Side-chain replacements in an antibody Fv against a Roadblock/LC7 domain protein

The target is a Roadblock/LC7 domain-containing protein from Rhodobacterales, and the binder is an antibody Fv. All structures and outcomes described here come from computational prediction, and none has been measured.

Target sequence: MDITGRLHSLRETTPGCALVAFGDLSTQLVLRSSAAVQVRQEFLDQLCAQAEHGFCLQDALAGWNTPRGEGSAEVIVVTPQETRIYIRRPGAAQDTACDAILCVCDTESSARTLISPAMTLLHDLSEGA

Starting design: VH: QVQLVQSGAEVKKPGASVKVSCKASGYTFTNYNIHWVRQAPGQGLEWMGYINPNDGDTNYHQNFKDRVTMTRDTSISTAYMELSRLRSDDTAVYYCARNIHKNSSRLIFDPWGQGTTVTVSS VL: DIVMSQSPSSLSASVGDRVTITCKSSQSFLYSDGSRNYVAWYQQKPGKSPKLLIYWSHFFTSGVPDRFSGSGSGTDFTLTISSLQPEDFATYYCQQTSNPATFGQGTKLEIK

Modelled complex:
């Protein structure tokens, strides 16, 4: 199954999920996405930029007093409309290739169900599977 | 494509019941709640309730709770709304609509059925 | 139930005009996850069922042109059409998305 098919499957199997996207944090570009309806490109750009900024902040804080050994795997943003979750592989803070899964869901609990399958997808893509 | 197709127009007398059907196609019927919304002539939209087609669980607006019954038949991907003890002010177009997201607590409707006109007159 | 008050109830405008429809909720609502209630916007043409246009400010039903936008938070929400076209005259409804769902009374948009 290609990456677009994998994104589609994640969105359709996740309760309350409106968007699942694959992006590159280093370029702040969304490369592929699956959405319930259309979304404008400026929104996708903002999500990827927000994800990159969120991980940068978490990595800076972890480097001082949060010695889990590696950068954070997720960023959650709760807005008045929805919950956003950005997911990357553990250790990505020290890697020049920064692939991420960016999701928009109705609730935080729905968004958190995406962590495990999104990490599996990111792992599969890095292995060339 | 995702589609909801409703049964045809009904004319009823006060005190009768009406049962409107809503046949779904183009998606997995059991994954999305089906909502019912009505619109009286020249009026706005009034939400009546929903059914979860997976388990048949229902949630009715308090104004309709004692007169409405929502059911489904998963073998033919069809939801039903029955309204009993009809009054003249029940004259309206009745719509079925799907929640746009699977199992969401946010009530956002897409697509809508074409509507079923129910006329209640003596 | 949360009451949604739309204004204006009707509006007459020319092609090319910027149109703004407002919707105010009787109260702000927080879902159990701490997020706030927001609105969806529907377009309804005579004899047709409502059509979802926008929800959550950024999600647009297929075919909705870029001239449509939604904004607002808390209790005050707007739908804006930046340059009105002939196909845009219809009745527009806002809807708050909690349970029970409630709709504004509608805004009928007519061409001069």
């Amino acid at each position: 199954m290609d990456i677009t098919g994998r994104l589609h499957s994640l969105r359709e199997t996740t309760p309350g999920c409106a968007l699942v996207a694959f992006g590159d944090l280093s370029t702040q570009l969304v490369l592929r996405s699956s959405a319930a309806v259309q979304v404008r490109q400026e929104f996708l750009d903002q999500l990827c930029a927000q994800a990159e900024h969120g991980f940068c902040l978490q990595d800076a804080l972890a480097g001082w007093n949060t010695p889990r050994g590696e950068g954070s795997a997720e960023v959650i943003v709760v807005t008045p409309q929805e919950t956003r979750i950005y997911i990357r592989r553990p250790g990505a803070a020290q890697d020049t290739a920064c692939d991420a899964i960016l999701c928009v869901c109705d609730t935080e609990s729905s968004a958190r169900t995406l962590i495990s399958p999104a990490m599996t997808l990111l792992h599969d893509l890095s292995e060339g599977a | 494509q995702v589609q909801l197709v409703q049964s045809g127009a009904e004319v009823k007398k006060p005190g009768a019941s009406v049962k409107v059907s809503c046949k779904a196609s183009g998606y997995t019927f059991t994954n999305y709640n089906i909502h019912w919304v009505r619109q009286a002539p020249g009026q706005g939209l009034e939400w009546m309730g929903y059914i979860n087609p997976n388990d048949g669980d229902t949630n009715y607006h308090q104004n309709f709770k004692d007169r409405v019954t929502m059911t489904r038949d998963t073998s033919i991907s069809t939801a039903y709304m029955e309204l009993s003890r009809l009054r003249s002010d029940d004259t309206a177009v009745y719509y079925c609509a799907r929640n746009i997201h699977k199992n969401s607590s946010r009530l956002i409707f897409d697509p809508w059925g074409q509507g079923t006109t129910v006329t209640v007159s003596s | 139930d949360i009451v949604m008050s739309q204004s204006p109830s009707s509006l007459s405008a020319s092609v090319g005009d910027r149109v703004t429809i407002t919707c105010k909720s009787s109260q702000s609502f927080l879902y159990s996850d701490g997020s706030r209630n927001y609105v969806a916007w529907y377009q309804q043409k005579p004899g047709k069922s409502p059509k979802l246009l926008i929800y959550w400010s950024h999600f647009f039903t297929s075919g909705v042109p870029d001239r449509f936008s939604g904004s607002g938070s808390g209790t005050d929400f707007t739908l804006t059409i930046s340059s009105l076209q002939p196909e845009d005259f219809a009745t527009y409804y806002c809807q708050q998305t909690s349970n029970p769902a409630t709709f504004g009374q509608g805004t009928k948009l007519e061409i001069k």

Binder residues carry H: for the heavy chain or L: for the light chain, and residues without a prefix belong to the target. Numbering is sequential along each chain, not by an antibody scheme.

The starting design sits on the target mainly through CDR-L2 and CDR-H3. L:Phe59 lies against a hydrophobic patch of Ala18, Leu19, Val37, Val39, Phe43 and Val104, while L:Trp56 covers Gln81, Glu82, Cys105 and Asp106. L:Phe60 pairs its backbone with that of Gln38 and rests on Arg40, which forms a salt bridge with L:Asp66. CDR-H3 hydrogen-bonds to the loop backbone at Gly16 and Cys17, and also to Asp106. Each mutant is compared with the parent sequence, meaning the best design up to that point.

1. The mutant under evaluation combines H:Tyr32 to His with H:Lys102 to Val, and it is predicted to bind more tightly than the parent sequence. H:His32 grazes Glu12, where tyrosine has no steady contact. H:Val102 keeps the backbone hydrogen bond to Gly16 and adds packing on Pro15, whose ring suits a compact nonpolar neighbour, while L:Phe60 loses its packing on Gln38. This comparison cannot divide the credit, and both replacements are carried forward.

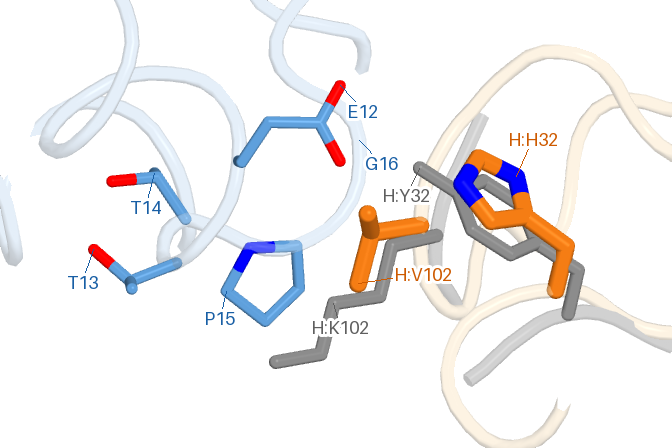
H:Tyr32 to His and H:Lys102 to Val beside Glu12 through Gly16, with old side chains in gray, new ones in orange and target residues in blue. Here and below, any dashes link polar atoms that lie close in one sampled model; the text follows the consensus of the predictions, so the two can differ.

2. Summed up briefly, the prediction for L:Ser35 to Val is much worse. The serine, in CDR-L1, only brushes Thr79 and Asp106, yet the mutant cannot be placed on the target with confidence. Such light contacts do not explain so large a loss. The serine stays.

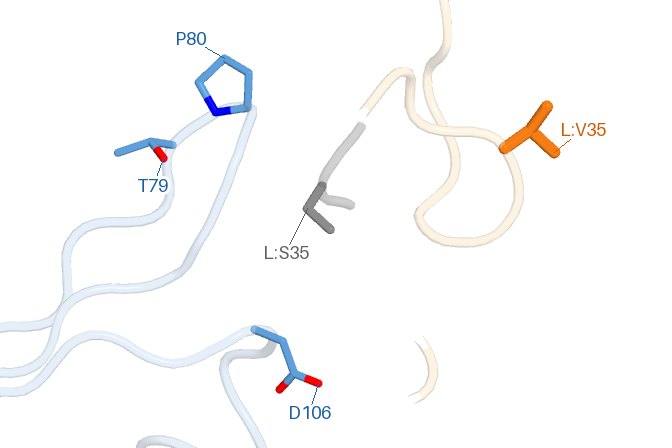
L:Ser35 to Val near Thr79, Pro80 and Asp106, with the mutant laid onto the earlier design's pose.

3. Binding is next computed for H:His32 to Ser, which hurts it. The shorter side chain gives up the slight contact with Glu12. Elsewhere, L:His58 gains a hydrogen bond to Glu82, but H:Arg106 loses its bond to the Asp106 backbone, and L:Trp56 and L:Phe59 lose packing on Gln81 and Phe43, respectively. Histidine may offer a suitable reach and polarity beside Glu12, and it is retained.

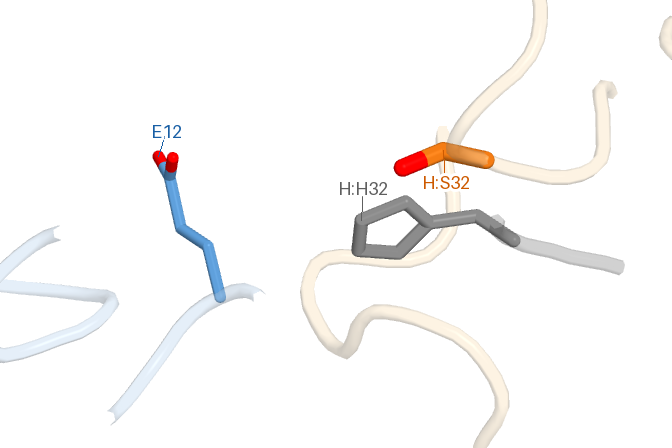
H:His32 to Ser beside Glu12.

4. The predicted effect of H:Val102 to Gly together with L:Thr97 to Ser is about neutral. Glycine loses both the Pro15 packing and the Gly16 hydrogen bond, and neither residue at L:97 has a steady target contact. However, H:His101 takes over the backbone bond to Gly16 and H:His32 bonds to Glu12, which may compensate. The parent sequence is unchanged.

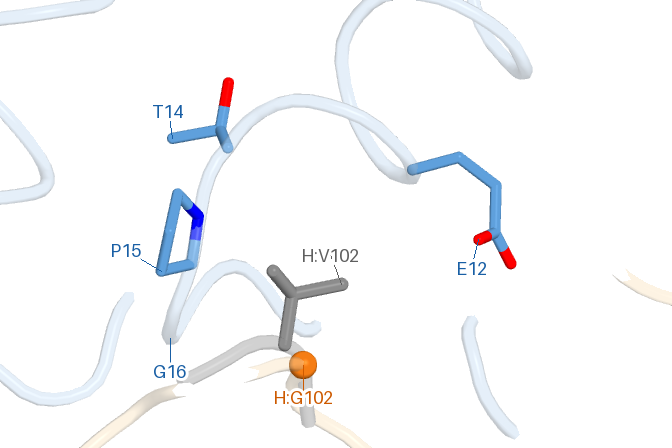
H:Val102 to Gly beside Glu12, Thr14, Pro15 and Gly16.

5. Carrying H:Ile100 to Val, the binder is expected to attach more firmly. Both side chains are branched and nonpolar, and both rest against Ala36 from CDR-H3, so the contacts do not explain the gain. Valine, one carbon smaller, may simply fit more easily. It joins the parent sequence.

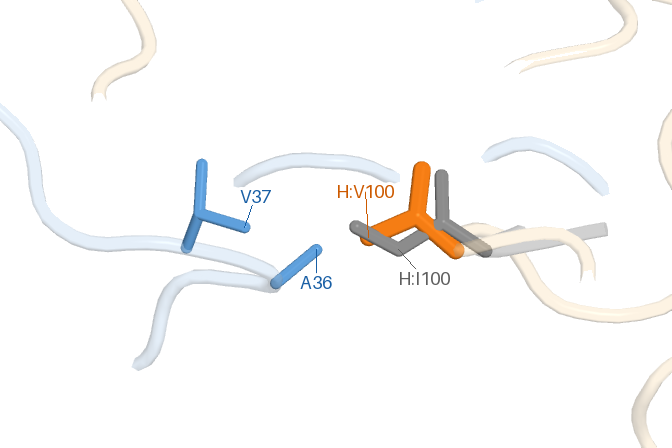
H:Ile100 to Val beside Ala36 and Val37.

6. If we introduce L:Phe60 to Glu, we see far looser predicted binding. In the parent sequence, this residue lies against Arg40 and shares a backbone hydrogen bond with Gln38, whereas the mutant has no reliable bound position. Glutamate might seem a natural partner for arginine, but arginine also offers a flat face and an aliphatic stem, which a ring can cover. Losing that packing is a plausible cause, and phenylalanine is kept.

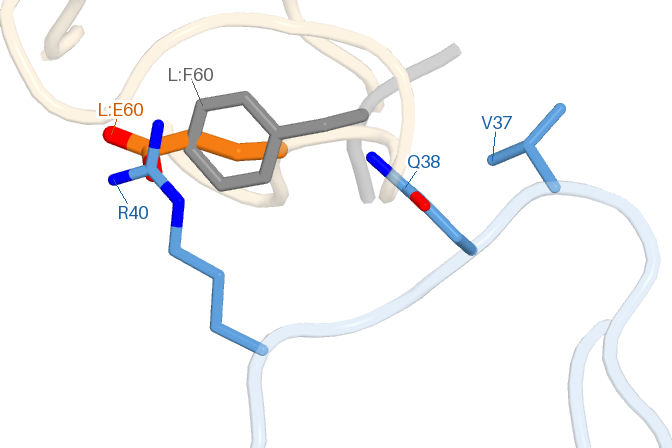
L:Phe60 to Glu near Val37, Gln38 and Arg40, with the mutant superimposed on the earlier design's pose.

7. Here it is L:Thr61 to Ala that is evaluated, and the result is modelled as a far looser binder. The threonine, in CDR-L2, makes a backbone hydrogen bond to Gln38, while alanine merely grazes Val37. H:His101 also loses packing on Gly16 and L:Phe59 on Phe43, although L:His58 gains a bond to Glu82. These scattered changes suggest a shift in how the binder sits. The replacement is dropped.

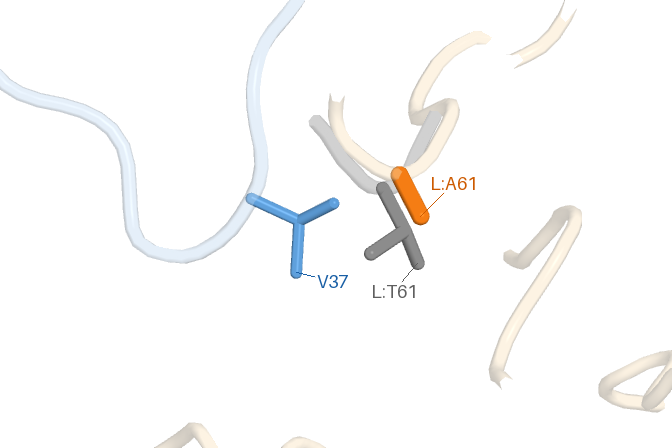
L:Thr61 to Ala beside Val37.

8. In a word, the prediction for H:Val102 to Thr is better. Threonine has nearly the shape of valine and preserves the packing on Glu12 and Pro15 and the backbone bond with Gly16. It adds contact with Thr14 and a hydrogen bond to the Glu12 backbone, while L:Ser62 comes to rest on Gln38. The new hydroxyl probably suits this loop because its exposed backbone offers polar partners. H:Thr102 is carried forward.

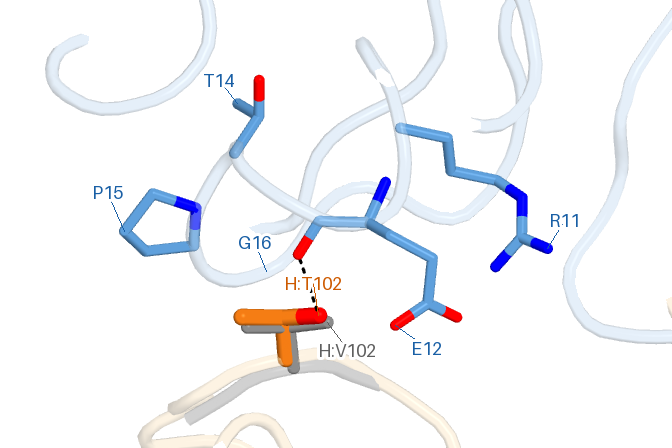
H:Val102 to Thr among Arg11, Glu12, Thr14, Pro15 and Gly16.

9. Binding is computed for L:Trp56 to Asn with L:Phe60 to Trp, and the pair weakens it. L:Trp56 spans Ala18, Gln81, Glu82, Val104, Cys105 and Asp106, and asparagine exchanges all of that for a hydrogen bond to Glu82. L:Trp60 preserves the contacts of phenylalanine with Gln38 and Arg40. Among other shifts, H:Arg106 gains a salt bridge to Asp106 and L:Phe59 leaves Leu19. The missing ring at L:56 is the likelier cause, though neither replacement is tested alone. Neither is kept.

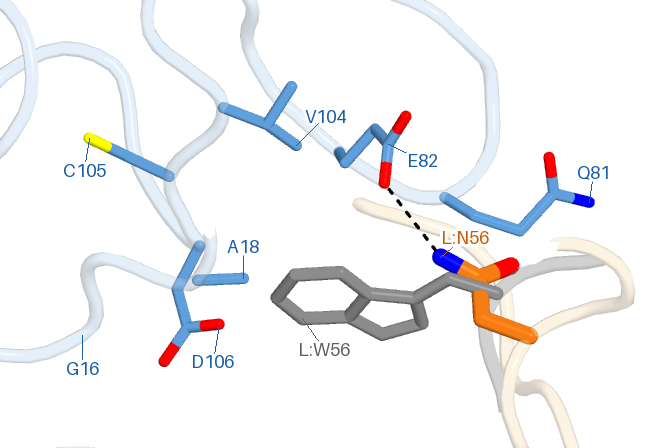
L:Trp56 to Asn with Ala18, Gln81, Glu82 and Val104 through Asp106.

10. The modelled effect of L:Tyr38 to Leu plus L:Ser62 to Ile on binding is negative. The positions still pack against Gln81 and Gln38, respectively, so their own contacts explain little. Farther away, H:Val100 and L:Leu52 replace L:Tyr55 on Val37 and H:Arg106 gains a salt bridge to Asp106, while CDR-H3 loses packing on Pro15 and Gly16. The loss cannot be assigned to either replacement, and both are set aside.

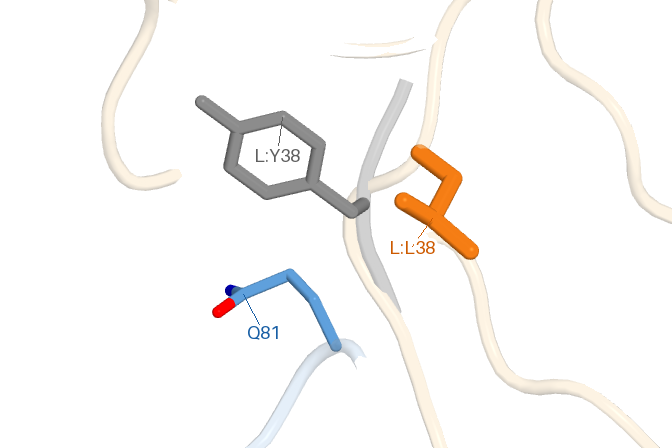
L:Tyr38 to Leu beside Gln81.

11. With L:Phe60 to Leu, the binder is predicted to attach much less firmly. No dependable bound arrangement emerges, so the contacts with Gln38 and Arg40 cannot be followed. Leucine is hydrophobic but fares like glutamate, whereas tryptophan preserves those contacts in mutant 9. This suggests that the position needs an aromatic ring, and phenylalanine remains.

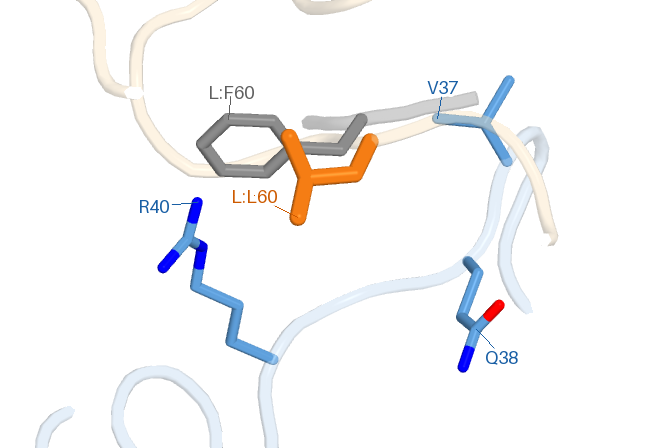
L:Phe60 to Leu near Val37, Gln38 and Arg40.

12. If we introduce H:Arg106 to Ile, the computed binding loosens. Isoleucine still lies against the target's Asp106 but loses the hydrogen bond to its backbone. L:Arg36 gains contacts along Thr79 to Gln81, while L:Asp33 leaves Thr107, L:Trp56 leaves Ala18 and L:Ser62 leaves Gln38. A long, positive hydrogen-bond donor probably suits this acidic spot better than a hydrocarbon does, and arginine stays.

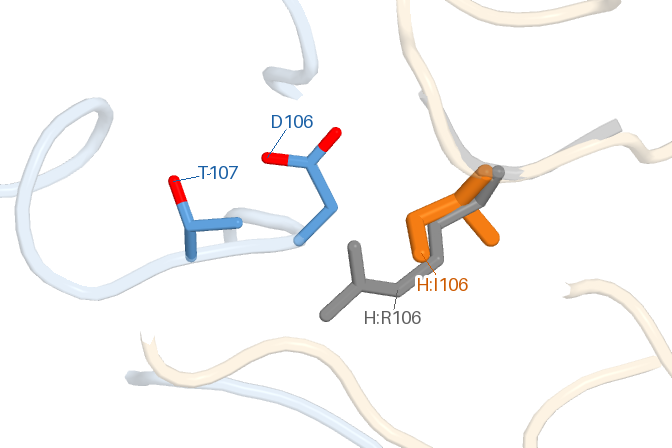
H:Arg106 to Ile beside the target's Asp106 and Thr107.

13. The replacement evaluated is L:Thr61 to Gly, and the mutant is predicted to be a far tighter binder. In the current parent sequence threonine only brushes Val37, and glycine only brushes Gln38. L:Ser62 loses its packing on Gln38 and L:Pro65 its backbone bond to Arg40, so contacts do not account for the gain. Nor does small size alone, given the result with alanine. Glycine may allow a backbone conformation that is strained for other residues. It enters the parent sequence.

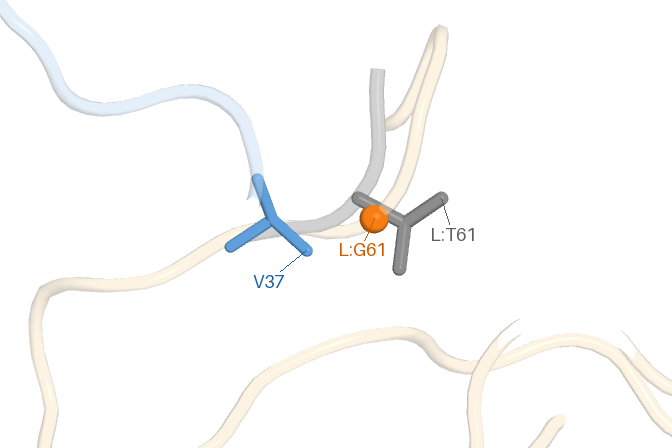
L:Thr61 to Gly beside Val37.

14. Put briefly, the prediction for H:Ser105 to Ala with L:Gly61 to Leu is much worse. H:Ala105 loses a faint contact with Asp106, and L:Leu61 grazes Val37 instead of Gln38. L:Trp56 loses its packing and hydrogen bond at Gln81 and H:His101 leaves Cys17, although L:His58 gains bonds to Glu82 and Arg84. The result fits a backbone preference for glycine at L:61, but the heavy-chain replacement may contribute. Neither is adopted.

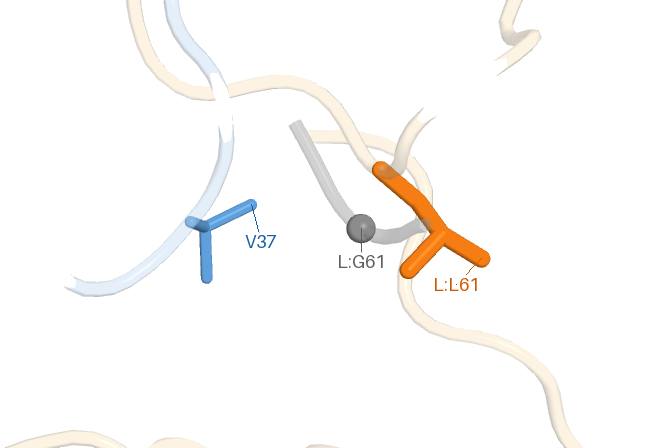
L:Gly61 to Leu beside Val37.

15. Binding is modelled for H:Ser104 to Met with L:Trp56 to Tyr, and the pair hurts it badly. Methionine trades the serine's hydrogen bond to Asp106 for packing on Gly16, Ala18 and Asp106. Tyrosine, though aromatic, keeps only a slight touch on Glu82 from the broad footprint of tryptophan. H:Asn103 gains bonds to the target backbone, while H:Asn31 and H:His32 lose their bonds to Glu12. As in mutant 9, a smaller residue at L:56 seems unable to cover the site, although its effect is again not isolated. The parent sequence stands.

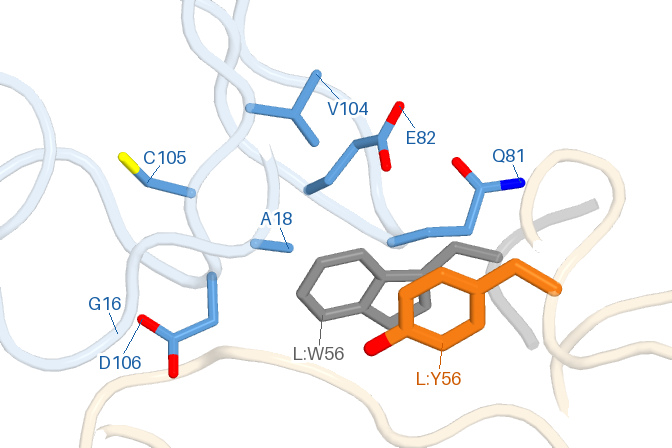
L:Trp56 to Tyr with Gly16, Ala18, Gln81, Glu82 and Val104 through Asp106.

The best design of the series is mutant 13, which differs from the start by H:Tyr32 to His, H:Ile100 to Val, H:Lys102 to Thr and L:Thr61 to Gly. It is predicted to bind far better than the starting design, and its interface is modelled with confidence.

Final design: VH: QVQLVQSGAEVKKPGASVKVSCKASGYTFTNHNIHWVRQAPGQGLEWMGYINPNDGDTNYHQNFKDRVTMTRDTSISTAYMELSRLRSDDTAVYYCARNVHTNSSRLIFDPWGQGTTVTVSS VL: DIVMSQSPSSLSASVGDRVTITCKSSQSFLYSDGSRNYVAWYQQKPGKSPKLLIYWSHFFGSGVPDRFSGSGSGTDFTLTISSLQPEDFATYYCQQTSNPATFGQGTKLEIK

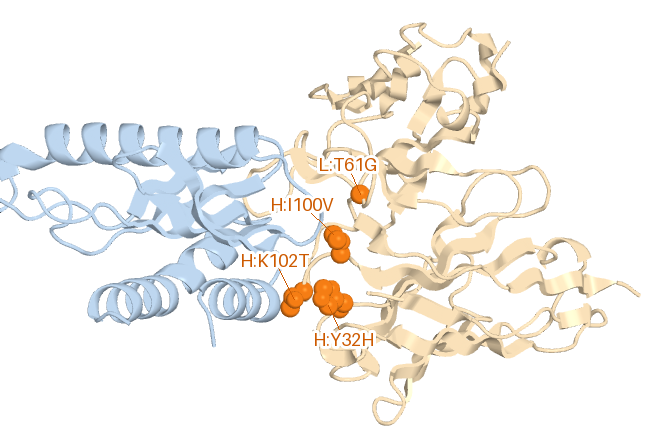
The whole final complex, with the target in pale blue, the binder in pale orange and the side chains that differ from the start as orange spheres.

Against this target, the predictions favor an interface built on an aromatic CDR-L2. Tryptophan at L:56 covers the surface around Gln81 and Cys105, and phenylalanine at L:60 lies on Arg40 while its backbone pairs with Gln38. L:Phe59 on the hydrophobic patch and the salt bridge from L:Asp66 to Arg40 persist in the final design, though neither position is varied. Glycine is strongly preferred at L:61, probably for its backbone freedom.

On the heavy chain, the predictions favor valine at H:100 and polar side chains around Glu12 and Asp106: histidine at H:32, threonine at H:102, arginine at H:106 and, less certainly, serine at H:104. They disfavor glutamate or leucine at L:60, alanine at L:61 and valine at L:35. On the evidence of paired replacements, they also argue against a smaller residue at L:56, leucine at L:61, and leucine at L:38 combined with isoleucine at L:62.